Designing a minibinder against a nuclear transport factor 2 family protein

The target was a nuclear transport factor 2 family protein from the bacterium Christiangramia. Its binding site was assembled from helices, strands and the loops between them.

Target sequence: MKKAILIIFSMFLFISCNKANKEDSTVRYTQDSDEISTLKTVIQNYEKGEWDQYRSHFSDTVKMYYNSREAMNIDAVVAMHQENNAALSSYEFPDAKDEFEMVVTDADETWVNFWGEWQGTIAENDSTVYIPVHITARFEDGKIVEEHLYFDNSGITQALTKLEETRTKAQDSLK

Starting sequence of the 75-residue minibinder: SESSMSEEQIDKLVDLLKKNLERFIKKVEDAMKELKDADDDDKDDAKEKVKDALLMLQFSVQFLAFIAQQALQQQ

In silico complex, binder last:
């Protein structure tokens, strides 16, 4: 017991020393940076279907977490965007809805946070869909090495139920 | 009613969802065949491709279902 307490206390002192030696910055937050400009360009590349340019902003070993605890690589994410966007006549993040910030953590990691609203038009019926999206991206040497994308997916079951109810009602009205 | 989707609009949304998801299911099937056929040296890469294909399907189910729900609610 006493030896375990001494080991824990020594580890705390070591951690405190390392933290004291960390580079202090008077500014760890900004809304204007090269990394923010890169993420803006990534979004524009997505909106225009410029997939070679899109890829160029990511490390070859980037981990991309899209509503998931498990990561995809960049090739999987690009293929997925291309497939999902094929049925849309438009897809964009309108600039007026976009918010960006950059923070540097205590671990000296650079993160850019984005809040926006994805807006897409379904080509088949001209419906416009609005999805609030949050992206956070970690940068090293001007490239994204880790990206998380989230949107609310709690309505998936509700959407499938409503589709089936509507089809059932339409079929019953024909009898 | 005037505010509800027609049977034709519903069928088109269902076909859209089905068509897009069938492409992702095909990618999963192709990746699983590659894993089945892989040499020992290639198995780890083939497993990663299966994982990626499943994650693409998982996200796309969520994304496309949410889009369909919103489209139905706007009618």
């Amino acid at each position: 017991m006493k030896k375990a307490i001494l080991i824990i206390f020594s580890m705390f002192l070591f951690i405190s020393c390392n933290k004291a030696n960390k580079e202090d910055s008077t500014v760890r937050y900004t809304q204007d940076s090269d990394e923010i400009s890169t993420l803006k360009t990534v979004i524009q590349n997505y909106e225009k279907g410029e997939w070679d340019q899109y890829r160029s902003h990511f490390s070859d070993t980037v981990k991309m977490y899209y509503n998931s605890r498990e990561a995809m690589n960049i090739d999987a994410v690009v293929a997925m965007h291309q497939e999902n966007n094929a049925a849309l006549s438009s897809y964009e993040f309108p600039d007026a809805k976009d918010e960006f910030e950059m923070v540097v953590t205590d671990a000296d990691e650079t993160w850019v946070n984005f809040w926006g609203e994805w807006q897409g038009t379904i080509a088949e019926n001209d419906s416009t869909v609005y999805i609030p999206v949050h992206i956070t991206a970690r940068f090293e040497d001007g490239k994204i090495v880790e990206e998380h994308l989230y949107f609310d997916n709690s309505g998936i079951t509700q959407a499938l139920t409503k589709l089936e109810e509507t089809r059932t009602k339409a079929q019953d009205s024909l009898k | 009613s005037e505010s509800s989707m027609s049977e034709e609009q519903i069928d088109k949304l269902v076909d859209l969802l089905k068509k897009n998801l069938e492409r992702f299911i095909k990618k999963v099937e192709d990746a699983m065949k590659e894993l089945k056929d892989a040499d020992d040296d290639d198995k780890d890469d083939a497993k990663e491709k299966v994982k990626d294909a499943l994650l693409m399907l998982q996200f796309s189910v969520q994304f496309l279902a949410f889009i369909a729900q919103q489209a139905l609610q706007q009618q």

The site combined nonpolar target residues, including Met80, Trp118, Ile131, Leu149 and Phe151, with polar ones such as Asn67, Glu83, Asn84 and Asn153. The binder had two helices. Its second helix made most of the starting contacts, while the first lay against the target around Glu83 and touched a few outlying residues.

All structures were predicted, and every binding outcome came from scoring their interfaces rather than from measurement. Each candidate was made from, and compared with, the best design so far, called the working design.

1. Binder Leu55 to Tyr and Gln62 to Leu were introduced together in the second helix. Leu55 had rested against target Glu70 and Met72, while Gln62 had hydrogen-bonded to target Asn67 and Asn153 and touched Ile156. The pair was predicted to impair binding and was dropped. The candidate could not be placed reliably on the target, so its contacts were unknown. Leucine cannot make the side-chain hydrogen bonds of glutamine, and tyrosine is bulkier than leucine, so either substitution could have been responsible.

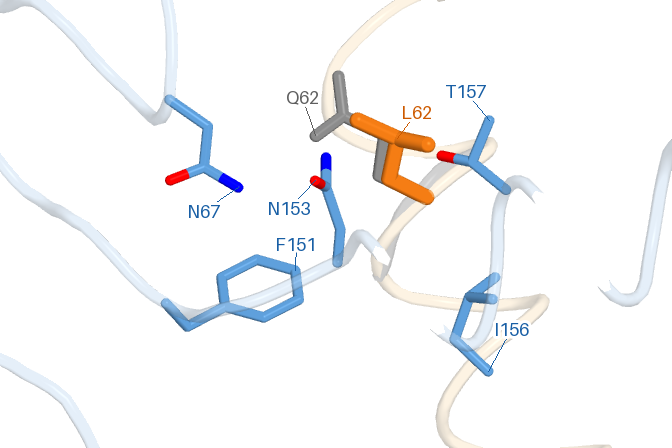
Binder Gln62 to Leu near target Asn67, Asn153 and Ile156, with the old side chain in gray, the new one in orange and target residues in blue. Throughout, dashed lines are the polar contacts of just the one model drawn; only those that persist from model to model count as bonds in the text.

2. Binder Phe24 to Tyr added a hydroxyl to a first-helix ring that had lain against target Met80, Glu83 and Asn84. The substitution was predicted to be tolerated, with no clear gain, and the working design stayed as it was. Tyr24 still touched target Glu83 and formed hydrogen bonds to Asn84 and the backbone of Met80. These bonds may only have repaid the cost of taking the hydroxyl out of water.

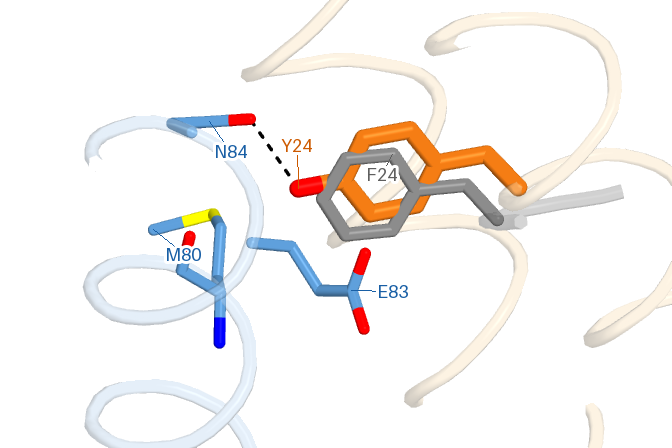
Binder Phe24 to Tyr beside target Met80, Glu83 and Asn84.

3. This candidate combined Leu55 to Phe with Gln58 to Lys. Binder Leu55 had contacted target Glu70 and Met72, and Gln58, one turn along, had only grazed target Asn67 and Ser68. The predicted effect was strongly negative, and neither substitution was kept. No dependable bound arrangement emerged. A rigid ring or a new positive charge might have fitted poorly beside this target loop, but the two effects could not be separated.

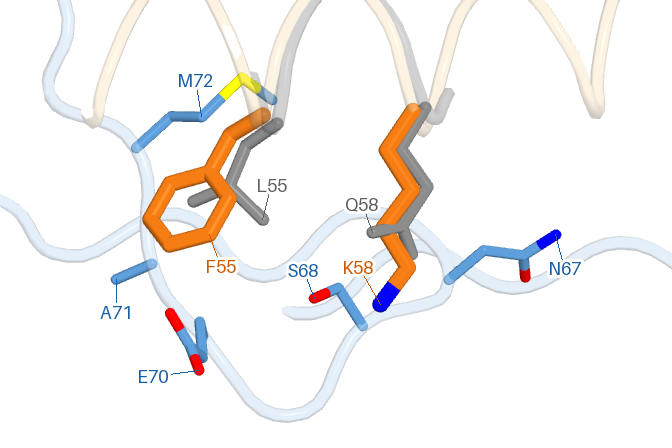
Binder Leu55 to Phe and Gln58 to Lys with target Asn67, Ser68, Glu70 and Met72.

4. Binder Phe66 to Tyr altered a second-helix ring that had sat against target Ile131 and Phe151. It was predicted to improve binding, and the candidate became the working design. Tyr66 retained both contacts and also reached target Asp152. The ring probably preserved the nonpolar fit while the hydroxyl suited the more polar edge of the patch, although no hydrogen bond was identified.

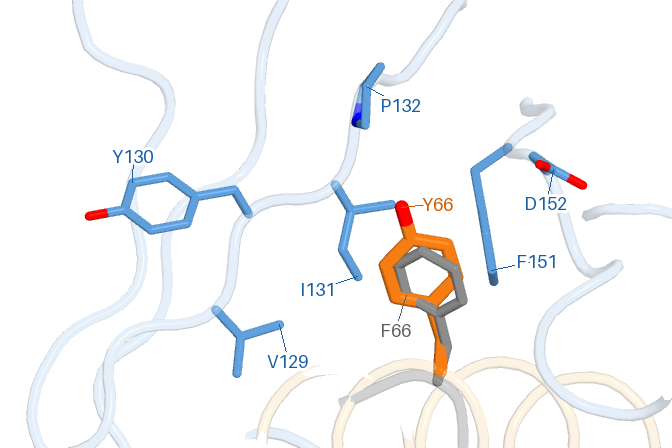
Binder Phe66 to Tyr among target Ile131, Phe151 and Asp152.

5. Binder Gln70 to Tyr replaced a second-helix residue that had touched target Val129 and Tyr130 and hydrogen-bonded to the Tyr130 backbone. The candidate was inferior by the score, so Gln70 stayed. Tyr70 touched the same residues without that bond, and binder Gln74 lost its own bond to the backbone of target Thr128. Binder Ile67 also parted from target Trp118. Losing the bonds along this strand probably outweighed two gains, a salt bridge from binder Lys27 to target Glu83 and a contact between binder Tyr66 and target Val129.

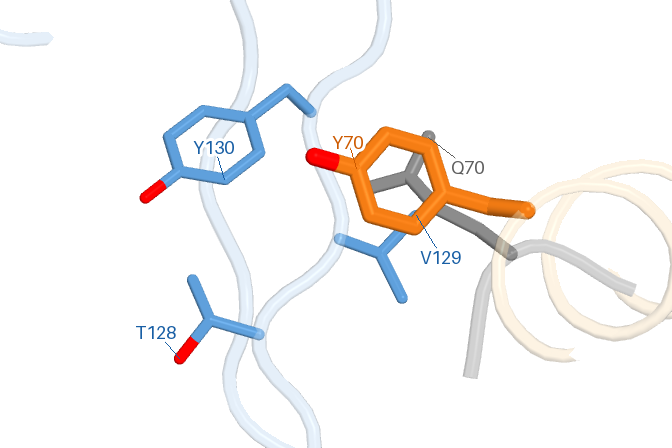
Binder Gln70 to Tyr alongside target Thr128, Val129 and Tyr130.

6. Asp52 to Arg and Phe63 to Arg were made together in the second helix. Binder Asp52 had hydrogen-bonded to target Asn73 and touched Ala76, while Phe63 had nestled against target Asn84, Trp118 and Ile131. The combination was predicted to be harmful and was set aside. The binder adopted a different placement, with Arg52 against target Lys97, and Arg63 touching target Tyr150 and hydrogen-bonding to His134 and Thr136. A charge was plausibly unwelcome in the largely nonpolar home of Phe63, though the charge reversal at position 52 could also have contributed.

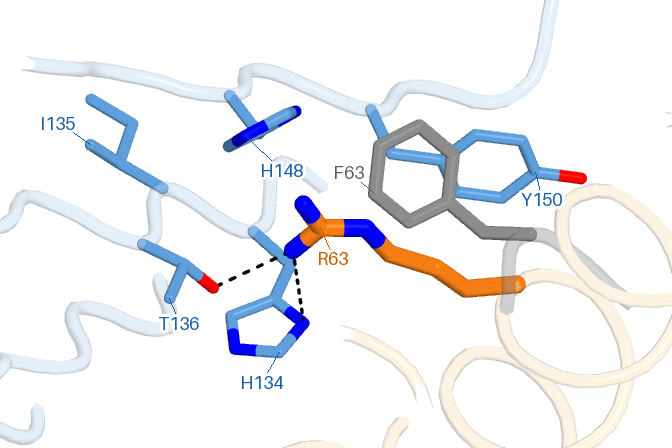
Binder Phe63 to Arg near target His134, Thr136 and Tyr150, with the old binder superimposed on the new placement.

7. Ser1 to Lys changed the binder's amino-terminal residue, which had made no lasting contact with the target. The predicted effect was neutral, and the substitution was not carried forward. Lys1 formed a hydrogen bond to target Tyr130. A bond from a flexible chain end, in competition with water, was probably worth little.

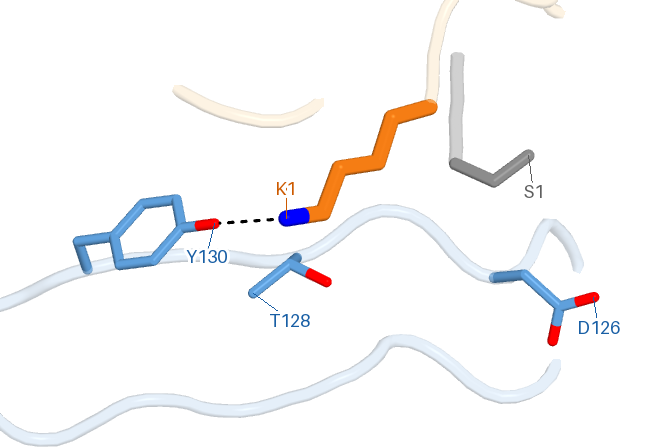
Binder Ser1 to Lys near target Asp126, Thr128 and Tyr130.

8. Leu13 to Met, in the first helix, was paired with Gln62 to Arg. Binder Leu13 had brushed target Ile122, and in the working design Gln62 had hydrogen-bonded to target Asn67 and leaned on Asn153. The pair was predicted to impair binding severely and was discarded. The modelled complex was too uncertain to interpret. This was the second unfavorable candidate lacking Gln62, which suggested that a neutral amide suited the target's two asparagines, although both candidates carried another substitution.

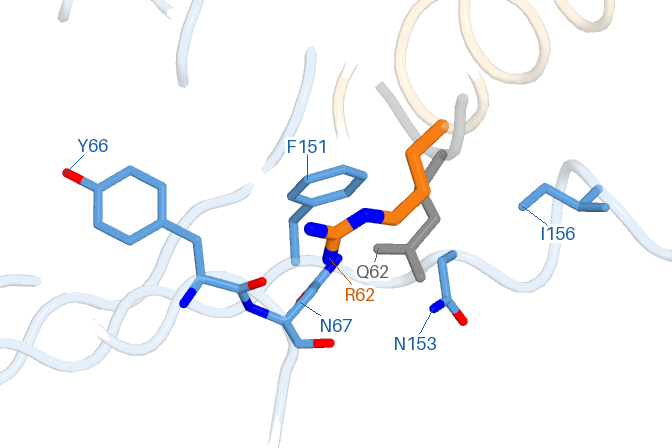
Binder Gln62 to Arg near target Asn67, Phe151 and Asn153, with the candidate superimposed on the earlier design's placement.

9. Binder Glu34 to Ala removed a charge from a first-helix position with no persistent target contact. It was predicted to be harmless but brought no advantage, so Glu34 was retained. Ala34 likewise had no regular partner on the target, which probably explained the indifference.

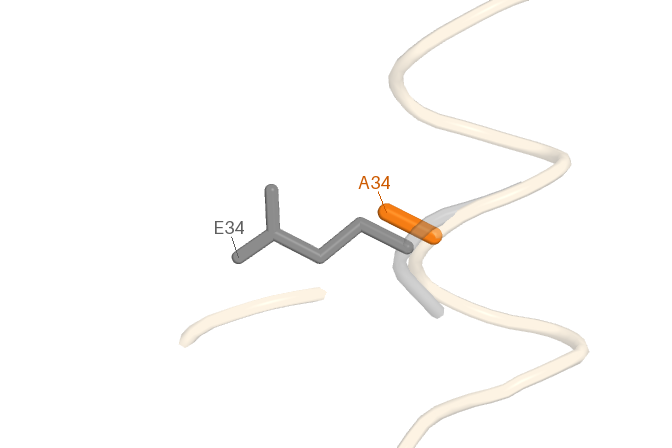
Binder Glu34 to Ala, with no target residue close enough to be drawn.

10. Leu55 to Phe was combined this time with Gln73 to Ser. Binder Leu55 had lain against target Glu70 and Met72, whereas binder Gln73, late in the second helix, had no consistent partner. The candidate was far inferior by the score and was not kept. Phe55 touched the same two target residues, and Ser73 lightly brushed target Lys162, so the contacts did not explain the loss. All three candidates with an aromatic residue at position 55 had fared badly, pointing to a preference for leucine, though none tested it alone.

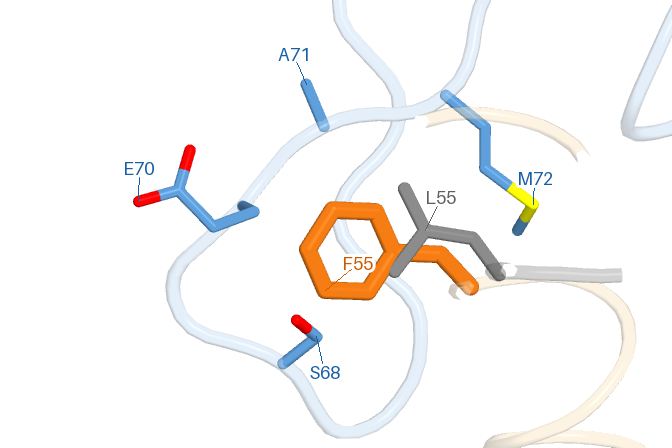
Binder Leu55 to Phe beside target Ser68, Glu70, Ala71 and Met72.

11. Binder Phe59 to Lys replaced a second-helix ring surrounded by target Tyr66, Met80, Leu149 and Phe151. This substitution was predicted to be highly damaging, and Phe59 stayed. The prediction gave no trustworthy position for the binder. Lysine probably could not fill the hydrophobic pocket as the ring had, and burying its charge without an acidic partner would have been costly.

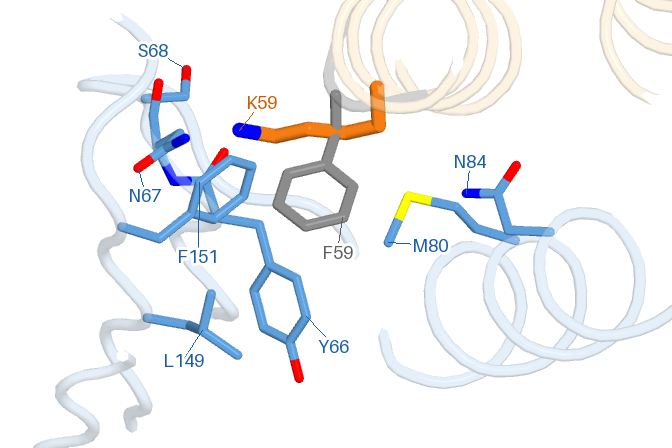
Binder Phe59 to Lys among target Tyr66, Met80, Leu149 and Phe151, with the candidate superimposed on the earlier design's placement.

12. Binder Met56 to Leu exchanged one nonpolar side chain for another where the second helix met target Ala76, Ala79 and Met80. A large negative effect was predicted, so methionine was retained. With no reliable bound structure, the new contacts could not be read. One plausible reason was shape, since flexible, unbranched methionine can follow the surface of a helix in ways that branched leucine cannot.

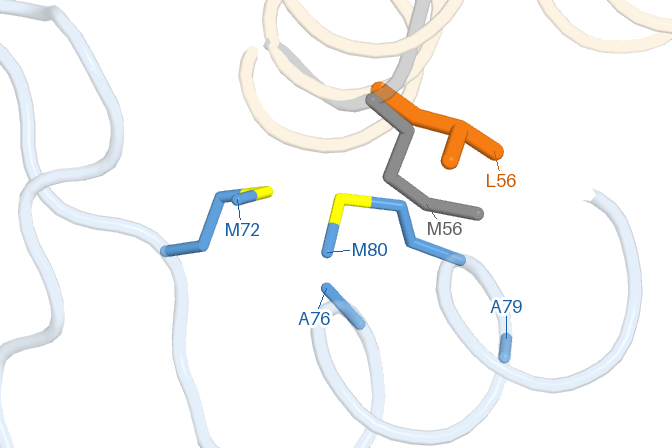
Binder Met56 to Leu near target Ala76, Ala79 and Met80.

13. Asn20 to Gln and Leu64 to Trp enlarged one side chain on each binder helix. Asn20 had made only glancing contact with target Glu83 and Asn84, and Leu64 had scarcely reached Asn84. The pair was predicted to improve binding greatly, and both substitutions entered the working design. Trp64 hydrogen-bonded to target Asn84 and settled against Asn84, Ala87 and Leu88, while Gln20 skimmed target Glu83, Asn84 and Ala87. Binder Lys12 and Leu16 lost their respective contacts with target Glu124 and Ala87. The indole, with its broad face and hydrogen-bond donor, probably filled underused space, but its share of the gain was not isolated from that of Gln20.

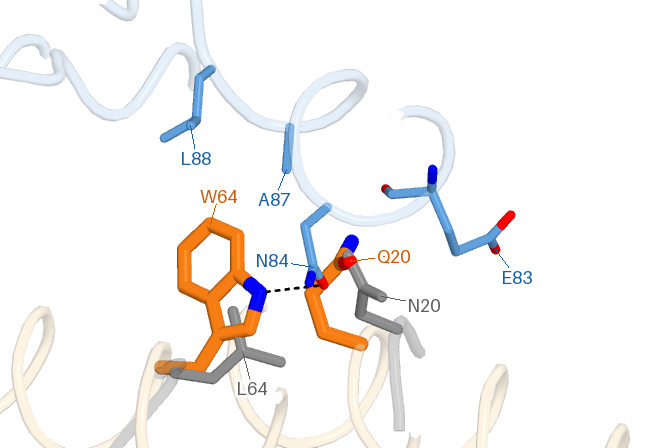
Binder Leu64 to Trp and Asn20 to Gln with target Glu83, Asn84, Ala87 and Leu88.

14. Arg23 to His, in the first helix, accompanied Met56 to Leu. Binder Arg23 had formed a salt bridge with target Glu83, and Met56 had contacted target Ala76 and Met80. Together they were predicted to be very harmful, and both were rejected. His23 hardly reached target Glu83, although binder Lys27 took over the salt bridge. Leu56 touched only target Met80, which binder Phe24 no longer contacted. Thinner packing probably contributed, in keeping with the result for Leu56 alone, while the cost of His23 remained unclear.

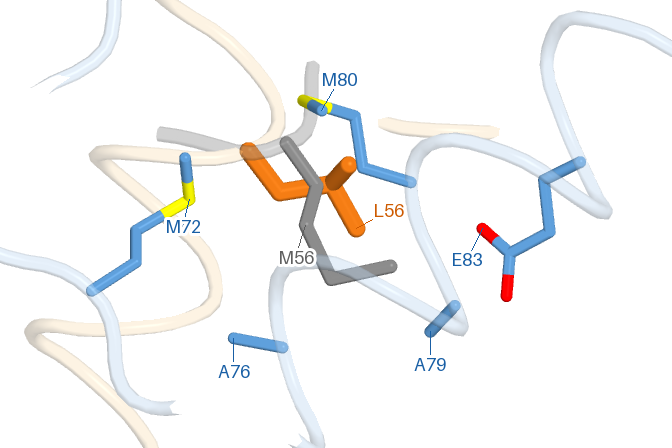
Binder Met56 to Leu beside target Ala76, Ala79, Met80 and Glu83.

15. Binder Met56 to Trp put a large ring where methionine had touched target Ala76 and Met80. By the score the candidate was markedly inferior, and the working design was unchanged. Trp56 lay against target Ala79, Met80 and Glu83, while binder Phe24 lost its contacts with target Met80, Glu83 and Asn84. Binder Gln58 gained a hydrogen bond to the backbone of target Asn67, and binder Leu72 reached target Lys162. The indole appeared to have crowded out Phe24, at a cost these additions did not cover.

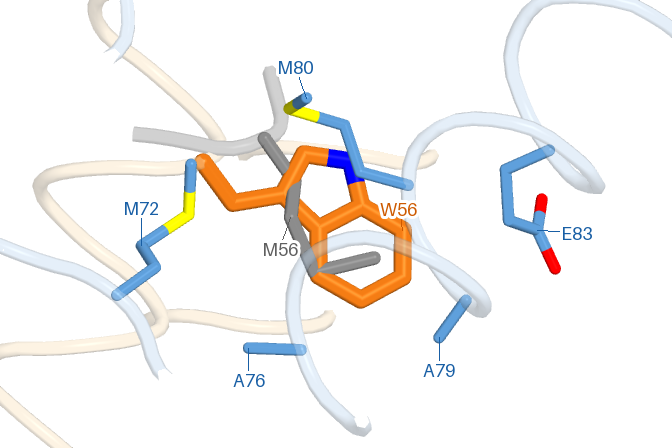
Binder Met56 to Trp beside target Ala76, Ala79, Met80 and Glu83.

16. This candidate carried Glu7 to Pro and Asp52 to Asn. Binder Glu7, early in the first helix, had no stable target contact, and Asp52 had hydrogen-bonded to target Asn73 and touched Ala76. The pair was predicted to be advantageous and joined the working design. Pro7 rested on target Ala170 and Leu174, while Asn52 bonded to the backbone of target Asn73 and still touched Ala76. Binder Ile10 and Val14 gained contacts with target Arg167 and Leu163, respectively, and binder Asp11 hydrogen-bonded to target Gln171. Proline is readily accommodated at the start of a helix and may have helped seat this one against the target's last helix. Removing the charge at position 52 may also have helped.

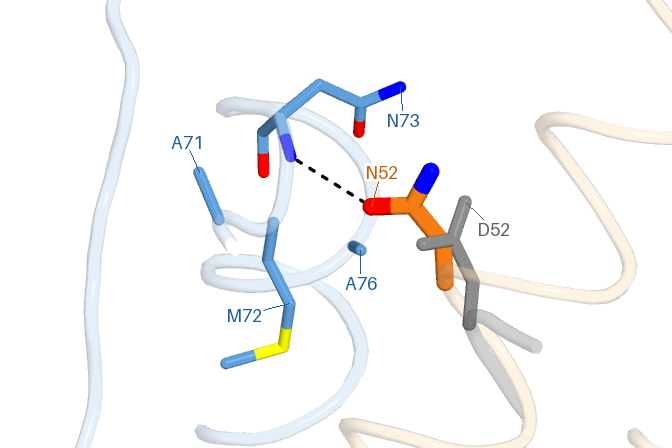
Binder Asp52 to Asn near target Met72, Asn73 and Ala76.

17. Binder Ile67 to Met changed a second-helix residue that had contacted target Trp118, Ile122 and Val129. Predicted binding was essentially unchanged, and Ile67 stayed. Met67 kept the contacts with target Trp118 and Val129, while binder Trp64 picked up target Ile122 and gave up its packing against Asn84. The nonpolar contacts seemed to have been redistributed without net benefit.

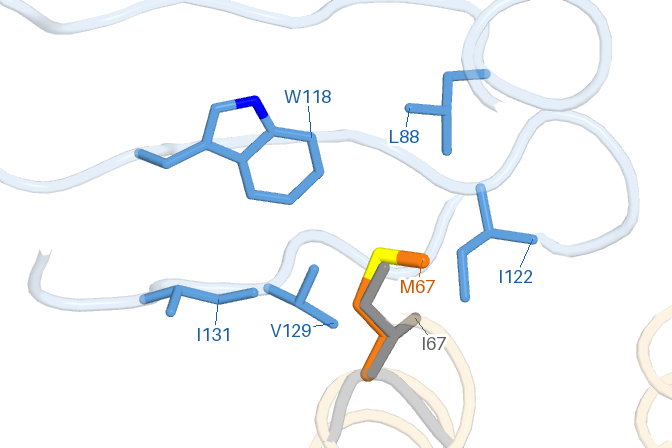
Binder Ile67 to Met among target Trp118, Ile122 and Val129.

The best design overall was candidate 16, which was far superior to the starting design by the score and had a confidently predicted interface. It carried Glu7 to Pro, Asn20 to Gln, Asp52 to Asn, Leu64 to Trp and Phe66 to Tyr.

Final sequence: SESSMSPEQIDKLVDLLKKQLERFIKKVEDAMKELKDADDDDKDDAKEKVKNALLMLQFSVQFWAYIAQQALQQQ

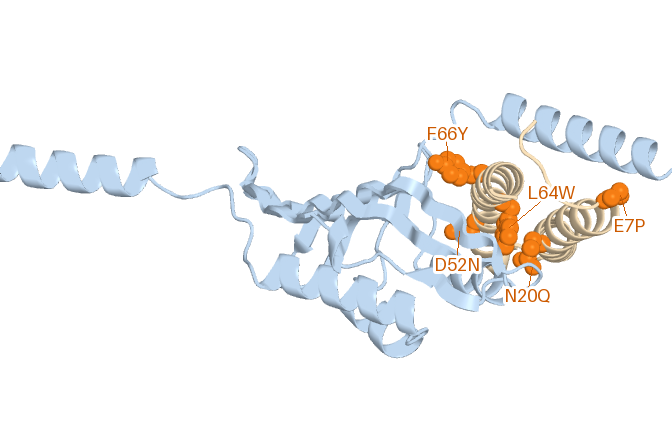
The whole final complex, with the target in pale blue, the binder in pale orange and the side chains that differ from the start as orange spheres.

For this target, the predictions favored a binder whose second helix presented a closely fitted nonpolar face. The clearest preferences were for binder Phe59 in the pocket of target Tyr66, Met80, Leu149 and Phe151, and for flexible Met56 against target Ala76 and Met80. Tyrosine was preferred to phenylalanine at binder position 66, while position 67 accepted isoleucine or methionine. Paired substitutions gave less direct support to binder Leu55 by target Met72, Phe63 by target Trp118, and Trp64, introduced with Gln20, by target Asn84, Ala87 and Leu88.

Around that face, the predictions favored neutral amides able to hydrogen-bond: binder Gln70 at the backbone of target Tyr130 and, less certainly, Gln62 at target Asn67 and Asn153. Binder Asn52 and Pro7 were favored as a pair, with the first helix engaging the target from Leu163 to Leu174. That helix also supplied Arg23 opposite target Glu83 and an aromatic ring at position 24, where phenylalanine and tyrosine served about equally. The predictions argued against lysine at binder position 59, leucine or tryptophan at 56 and tyrosine at 70, and more tentatively against aromatic rings at 55, leucine or arginine at 62 and arginine at 63.